Student: The target is an FMN-binding protein related to pyridoxamine 5'-phosphate oxidase, from the Terrabacteria group.

Its sequence: MDLEEAVAVVRQQHRAVLSTLRADGTPQMSPVLATTDDAGHVTVSTSEKSAKVRNLRRDPRAWLCVLPDEFFGRWVQVEGDVEIVELPDAMPLLEEYFRSISGEHDDWEQYRAAMRDEGRVLLRVTPTRAVSAPTG

The starting minibinder: GTEARRRLAYIIEALYEQGLLPPGWALVAIRVLLRTTAFTPEEVEQLRARIAEYRAQLRENGENPAEYDDDDDQFEALLRAQ

Computed backbone of the complex, before any changes:
Amino acid sequence: MDLEEAVAVVRQQHRAVLSTLRADGTPQMSPVLATTDDAGHVTVSTSEKSAKVRNLRRDPRAWLCVLPDEFFGRWVQVEGDVEIVELPDAMPLLEEYFRSISGEHDDWEQYRAAMRDEGRVLLRVTPTRAVSAPTG
Amino acid sequence: GTEARRRLAYIIEALYEQGLLPPGWALVAIRVLLRTTAFTPEEVEQLRARIAEYRAQLRENGENPAEYDDDDDQFEALLRAQ
């Protein structure tokens, strides 16, 4: 599966497991919601205080296994390098991330306040490799 | 929908007050609901106060509230599937 095809899958299927590297080189895996932007990045919203962000500040490599919405659906793995975008620059990216996955928020001012209160960041993954299971 | 998610916030608080939900789970759930669901300004203030209370309870129990910062996205994904 080429990178462009994999990115298109992430635009449609958002549930994923993100893997990052601990200091000792072992993986840390956590569930995330992923989507894409118009420039072909895979995007993930998370807390700046999370272990995944601490790991990515040290080693910016990430692996995402993007899960199908259906039991017999196709999974995709995307690998890449992560840019951590912080507030305030992250705010328009966090809004687009939410819009892509969930549609319009009923109160964008409340959303923005929550992003600031939680210290949310936008992980912007530049894909370097993609793998998928064969379809049946 | 939106109204079901608003009611879920009240249910989470009720379960916590009855000792049926640990503060770590309450923290994750309320934090996700606060960012994904529109509430009145008074409700937002109340929910922020609840988050502070859950963090304080975790510390009193000898836990680090920051360890719960990684677990939000599973709950958010569940809400989306509804």
């Amino acid at each position: 599966m080429d990178l462009e095809e994999a990115v298109a899958v992430v635009r449609q299927q958002h549930r994923a497991v993100l893997s990052t590297l601990r200091a000792d080189g072992t993986p840390q895996m956590s569930p995330v919601l992923a989507t894409t932007d118009d420039a072909g990045h895979v995007t993930v919203s998370t807390s700046e205080k999370s272990a995944k962000v601490r790991n990515l500040r040290r080693d910016p490599r990430a692996w995402l296994c993007v899960l199908p919405d259906e039991f017999f659906g196709r999974w995709v793995q995307v690998e890449g390098d992560v840019e951590i975008v912080e507030l305030p620059d992250a705010m328009p990216l966090l809004e687009e991330y939410f819009r892509s996955i969930s549609g319009e928020h009923d109160d964008w001012e409340q959303y923005r306040a929550a992003m600031r209160d939680e210290g949310r960041v936008l992980l912007r993954v530049t894909p370097t490799r993609a793998v998928s299971a064969p379809t049946g | 929908g939106t109204e079901a998610r608003r009611r879920l916030a009240y249910i989470i608080e009720a379960l916590y007050e009855q000792g049926l939900l640990p503060p770590g789970w309450a923290l994750v759930a309320i934090r996700v609901l606060l960012r994904t669901t529109a509430f009145t300004p008074e409700e937002v203030e109340q929910l922020r106060a609840r988050i502070a209370e859950y963090r304080a309870q975790l510390r009193e129990n000898g836990e680090n509230p920051a360890e719960y910062d990684d677990d939000d996205d599973q709950f958010e994904a569940l809400l989306r599937a509804q």

How does it sit?

Tutor: Every structure and binding effect here is predicted by computation, not measured. The binder's second helix and following loop grip the target's Gln110 through backbone hydrogen bonds, while binder Arg35 pairs with target Glu118. Its fourth helix crosses the target's strands around Leu33, offering aspartates to the target's Lys52 and Arg120. This is our first template, the best design so far, on which substitutions are made.

Student: Explain what threonine 2 to serine, with glutamine 82 to alanine, does to binding.

Tutor: Predicted binding is essentially unchanged, so the template stays. Serine retains a hydroxyl and the hydrogen bond to target Asp106. Neither residue at position 82 steadily touches the target.

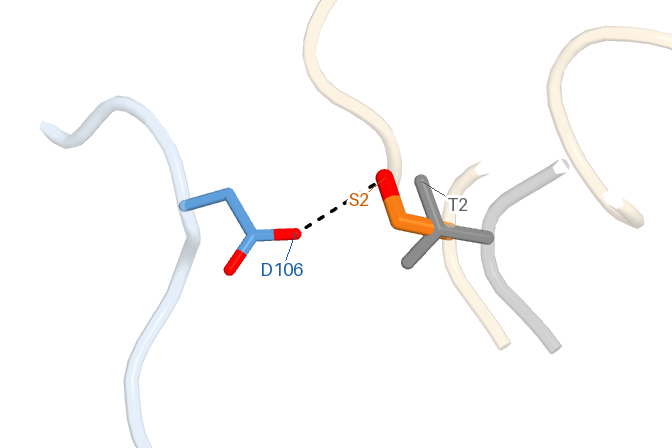
Threonine 2 to serine beside target Asp106, with the old side chain gray, the new one orange and target residues blue. These views use one predicted model apiece and draw its polar contacts as dashes; the text follows the consensus of the predictions, so the two can differ.

Student: Would swapping the template for leucine 34 to aspartate plus alanine 77 to glutamate improve our hit?

Tutor: No, a large predicted setback, with no reliable placement of the binder. Leu34's backbone bonded to target Gln110, and Ala77 lay against target Arg15 and Leu33. Charge may suit either spot poorly.

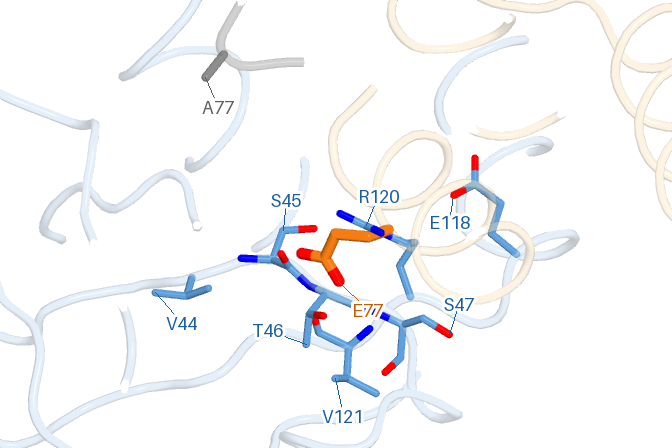
Alanine 77 to glutamate, overlaid on the template's pose, near target Ser45, Thr46 and Arg120.

Student: Would you expect threonine 36 to isoleucine and aspartate 69 to glycine to help engagement?

Tutor: No, they should hinder it severely, and the modelled pose becomes uncertain. Thr36 rested against target Phe98, while Asp69 only grazed target Ser47 and Lys49. Isoleucine might crowd its neighbour, or glycine might loosen the fourth helix.

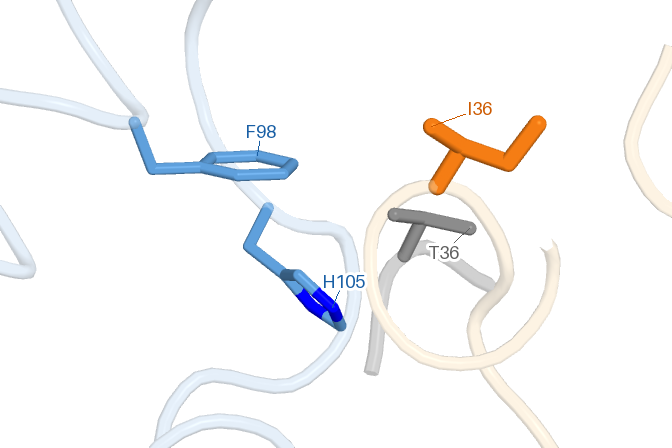
Threonine 36 to isoleucine, overlaid on the template's pose, near target Phe98 and His105.

Student: Does aspartate 73 to glutamine, with alanine 77 to glutamate, improve binding?

Tutor: No, predicted binding is worse. Gln73 bonds to the backbone of target Ser45 but gives up the salt bridge to target Arg120. Glu77 gains one with target Arg15, apparently without compensating. Since a pose survives with Glu77 here, Asp34 becomes the likelier cause of the earlier collapse.

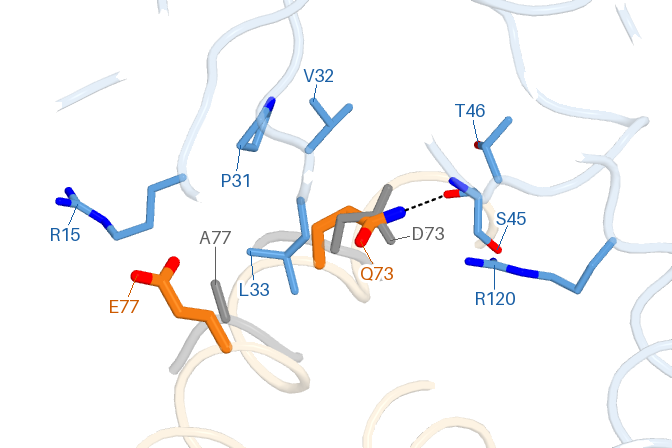
Aspartate 73 to glutamine and alanine 77 to glutamate, with target Arg15, Leu33, Ser45 and Arg120.

Student: Explain the effect of arginine 31 to isoleucine, arginine 35 to isoleucine and aspartate 72 to asparagine.

Tutor: They greatly impair predicted binding, leaving no trustworthy pose. Both arginines touched target Glu118, Arg35 through a salt bridge, and Asp72 paired with target Arg120. Removing these charges together plausibly costs the binder its alignment.

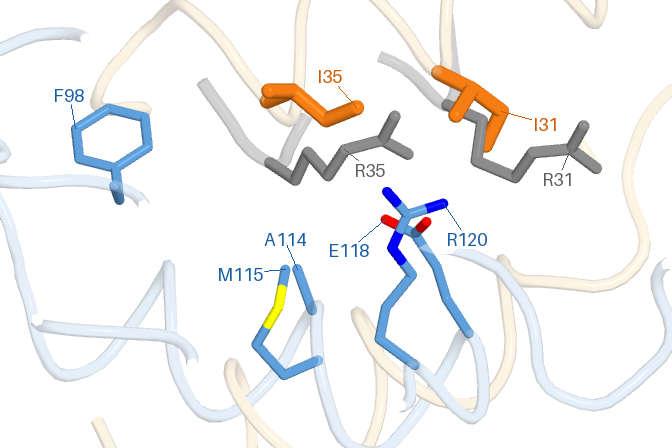
Arginines 31 and 35 to isoleucine, overlaid on the template's pose, near target Met115, Glu118 and Arg120.

Student: Would trading the template for arginine 35 to isoleucine plus alanine 38 to valine be an improvement?

Tutor: No, a major predicted setback, again without a dependable pose. Isoleucine lacks the reach and charge that Arg35 brought to target Met115 and Glu118. It is the common suspect in both rounds, though valine might also crowd target Asp106, which Ala38 touched.

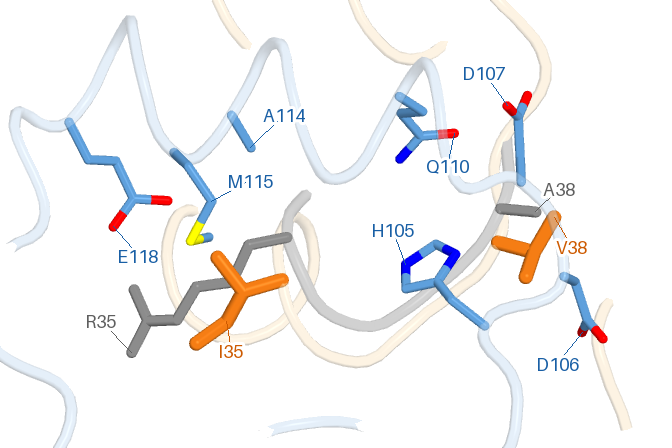
Arginine 35 to isoleucine and alanine 38 to valine, overlaid on the template's pose, near target Asp106, Met115 and Glu118.

Student: Would you expect threonine 37 to valine, alanine 66 to aspartate and arginine 80 to leucine to help?

Tutor: Yes, they should help, and this becomes the template. Val37 keeps the backbone bond to target Gln110. Asp66 forms a salt bridge with target Lys49, where alanine made no steady contact. Leu80 exchanges a hydrogen bond to target Ile101's backbone for nonpolar contact with that residue and target Leu33. Binder Asp69 also gains a bond to target Ser47. The credit cannot be divided.

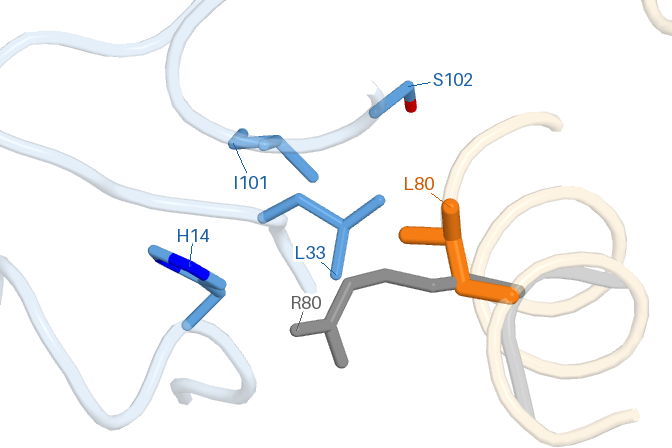
Arginine 80 to leucine beside target Leu33 and Ile101.

Student: Does changing aspartates 69 and 73 to asparagine improve binding?

Tutor: No, the prediction is roughly neutral, so the template stays. Asn69 still touches target Ser47 without the hydrogen bond. Asn73 loses steady contact, where aspartate met target Val32 and the backbone of Leu33. The contacts don't explain why this costs so little.

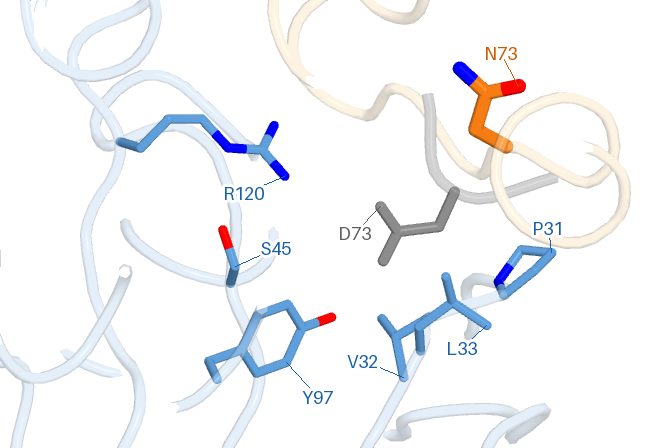
Aspartate 73 to asparagine near target Val32, Leu33 and Arg120.

Student: Explain what aspartate 69 to alanine and aspartate 72 to serine do.

Tutor: They enhance predicted binding and are carried forward. Ala69 loses the bond to target Ser47 but nestles against target Lys49 and Ser50. Ser72 gives up a salt bridge with target Arg120, yet also removes a negative charge near target Glu118. That relief may outweigh the loss, and binder Asp73 now bonds to target Thr46.

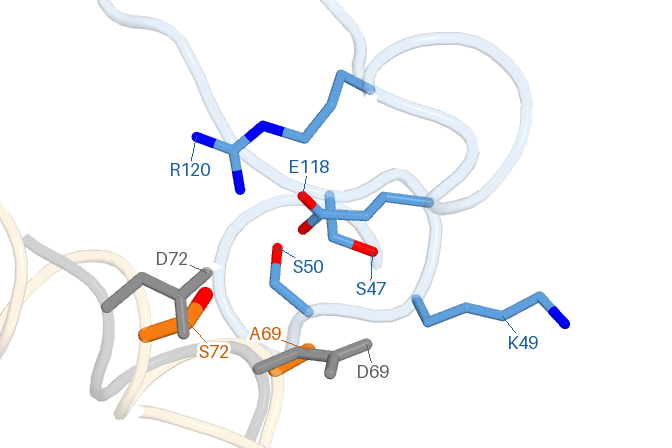
Aspartate 69 to alanine and aspartate 72 to serine, with target Lys49, Ser50, Glu118 and Arg120.

Student: Would replacing the template with arginine 31 to glutamine plus arginine 48 to tryptophan improve our hit?

Tutor: Yes, a predicted improvement, giving a new template. Gln31 still touches target Glu118. Arg48's salt bridge with target Asp117 goes, but tryptophan lies across the target's Ala113, Ala114 and Asp117, and binder Arg55 takes over the bridge. Small alanines plausibly offer a good bed for a broad ring, though tryptophan isn't tested alone.

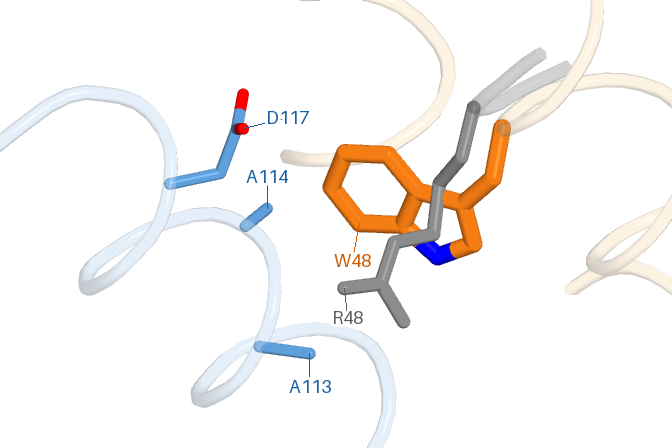
Arginine 48 to tryptophan against target Ala113, Ala114 and Asp117.

Student: Would you expect arginines 35 and 55 to lysine, with glutamate 76 to methionine, to help?

Tutor: No, they should hinder engagement. The lysines preserve the salt bridges to target Glu118 and Asp117, but Lys35 no longer rests against target Arg120. Met76 only brushes target Leu33, which glutamate lay against, and binder Thr36 loses target Phe98. Charge alone seems insufficient to preserve the fit.

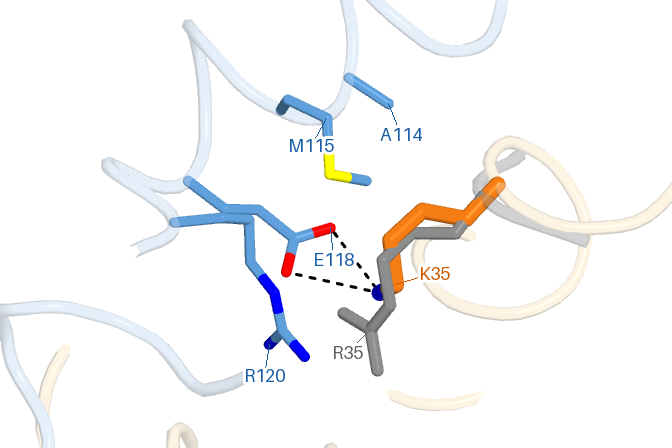
Arginine 35 to lysine near target Met115, Glu118 and Arg120.

Student: Does leucine 34 to glutamate, with arginine 55 to tyrosine, improve binding?

Tutor: No, predicted binding is far worse, with no convincing pose. Leu34 lay against target Gln110 besides bonding through its backbone, and an acid may be a poor replacement for that nonpolar surface. Tyrosine also cannot maintain Arg55's salt bridge to target Asp117.

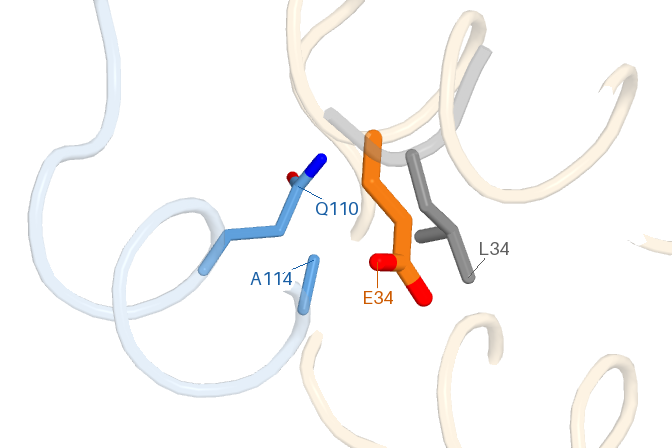
Leucine 34 to glutamate, overlaid on the template's pose, near target Gln110 and Ala114.

Student: Explain what changing arginines 35 and 55 to tyrosine does.

Tutor: It sharply impairs predicted binding, and the binder's position becomes unclear. Neutral rings replace the positive partners of the target's Glu118 and Asp117, probably leaving that acidic stretch unmatched.

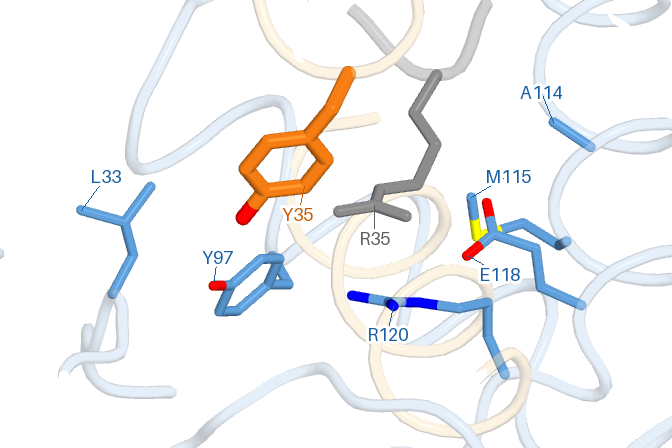
Arginine 35 to tyrosine, overlaid on the template's pose, near target Met115, Glu118 and Arg120.

Student: Would switching to arginine 35 to lysine plus alanine 81 to tryptophan improve on the template?

Tutor: No, a large predicted setback. Lys35 again keeps target Glu118 but loses its contact with Arg120, while Trp81 touches target Arg15 as alanine did. The steeper drop than in the earlier lysine round suggests unwelcome bulk at 81, although the contacts don't show why.

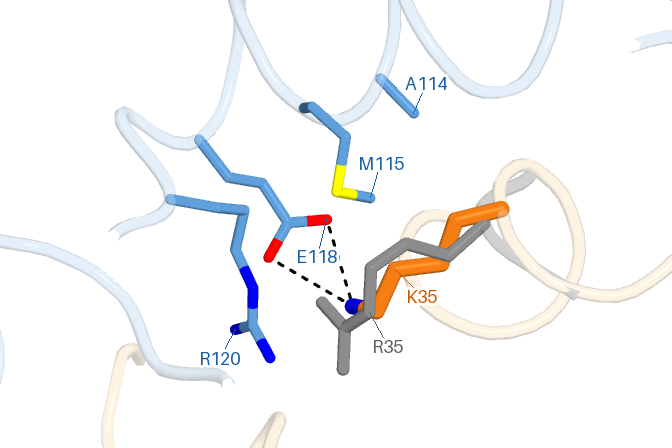
Arginine 35 to lysine beside target Ala114, Met115 and Glu118.

Student: Would you expect arginine 35 to glutamine and alanine 38 to leucine to help?

Tutor: No, they should hinder engagement badly, and no credible pose emerges. Glutamine is polar but cannot form the salt bridge to target Glu118, and leucine may be too large where alanine met target Asp106.

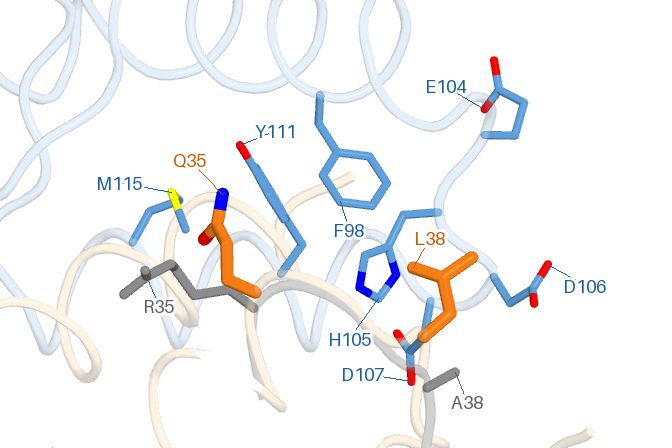
Arginine 35 to glutamine and alanine 38 to leucine, overlaid on the template's pose, near target His105, Asp106 and Met115.

Student: Does alanine 69 to leucine, with alanine 81 to methionine, improve binding?

Tutor: No, predicted binding is much worse. Leu69 touches target Ser47 and Lys49 instead of Lys49 and Ser50, and Met81 still meets target Arg15. Binder Asp70 stops resting against target Ser50 and Ala51, suggesting that added bulk shifts the fourth helix.

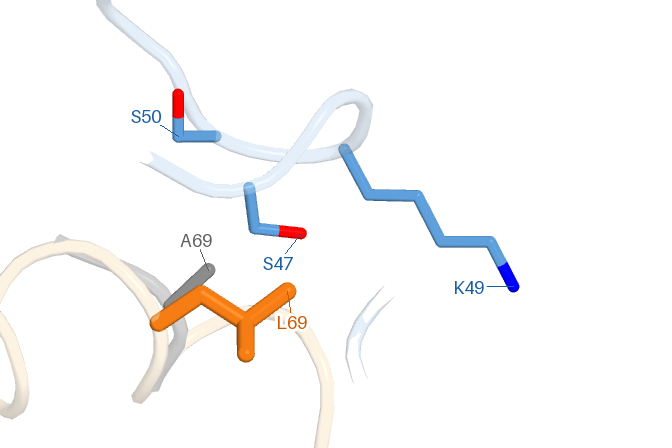
Alanine 69 to leucine near target Ser47, Lys49 and Ser50.

Student: Which design comes out best?

Tutor: The template carrying Gln31, Val37, Trp48, Asp66, Ala69, Ser72 and Leu80. Its predicted binding is far better than the start's, with a confidently modelled interface.

Its sequence: GTEARRRLAYIIEALYEQGLLPPGWALVAIQVLLRTVAFTPEEVEQLWARIAEYRAQLRENGENPDEYADDSDQFEALLLAQ

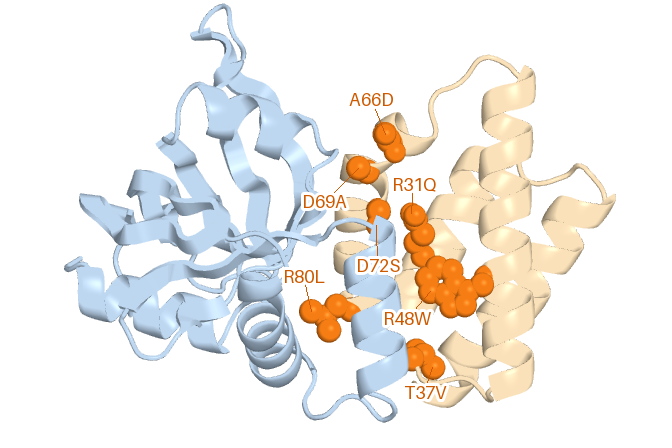
The final complex, with the target pale blue, the binder pale orange and side chains differing from the start as orange spheres.

Student: What does this target want from a binder?

Tutor: The predictions favor backbone hydrogen bonds from binder positions 34, 37 and 39 to target Gln110, with leucine at 34. They favor arginines at 35 and 55 facing the target's Glu118 and Asp117, tryptophan at 48 over the target's alanines, and leucine at 80 against its Leu33. Aspartates at 66, 70 and 73 complement the target's Lys49, Lys52 and Arg120, though asparagine was tolerated at 73, and neutral serine suits 72.

They disfavor replacing Arg35, putting acids at 34 or 77, and placing large side chains at 38, 69 or 81. Because substitutions always came in groups, each single-position preference remains an inference.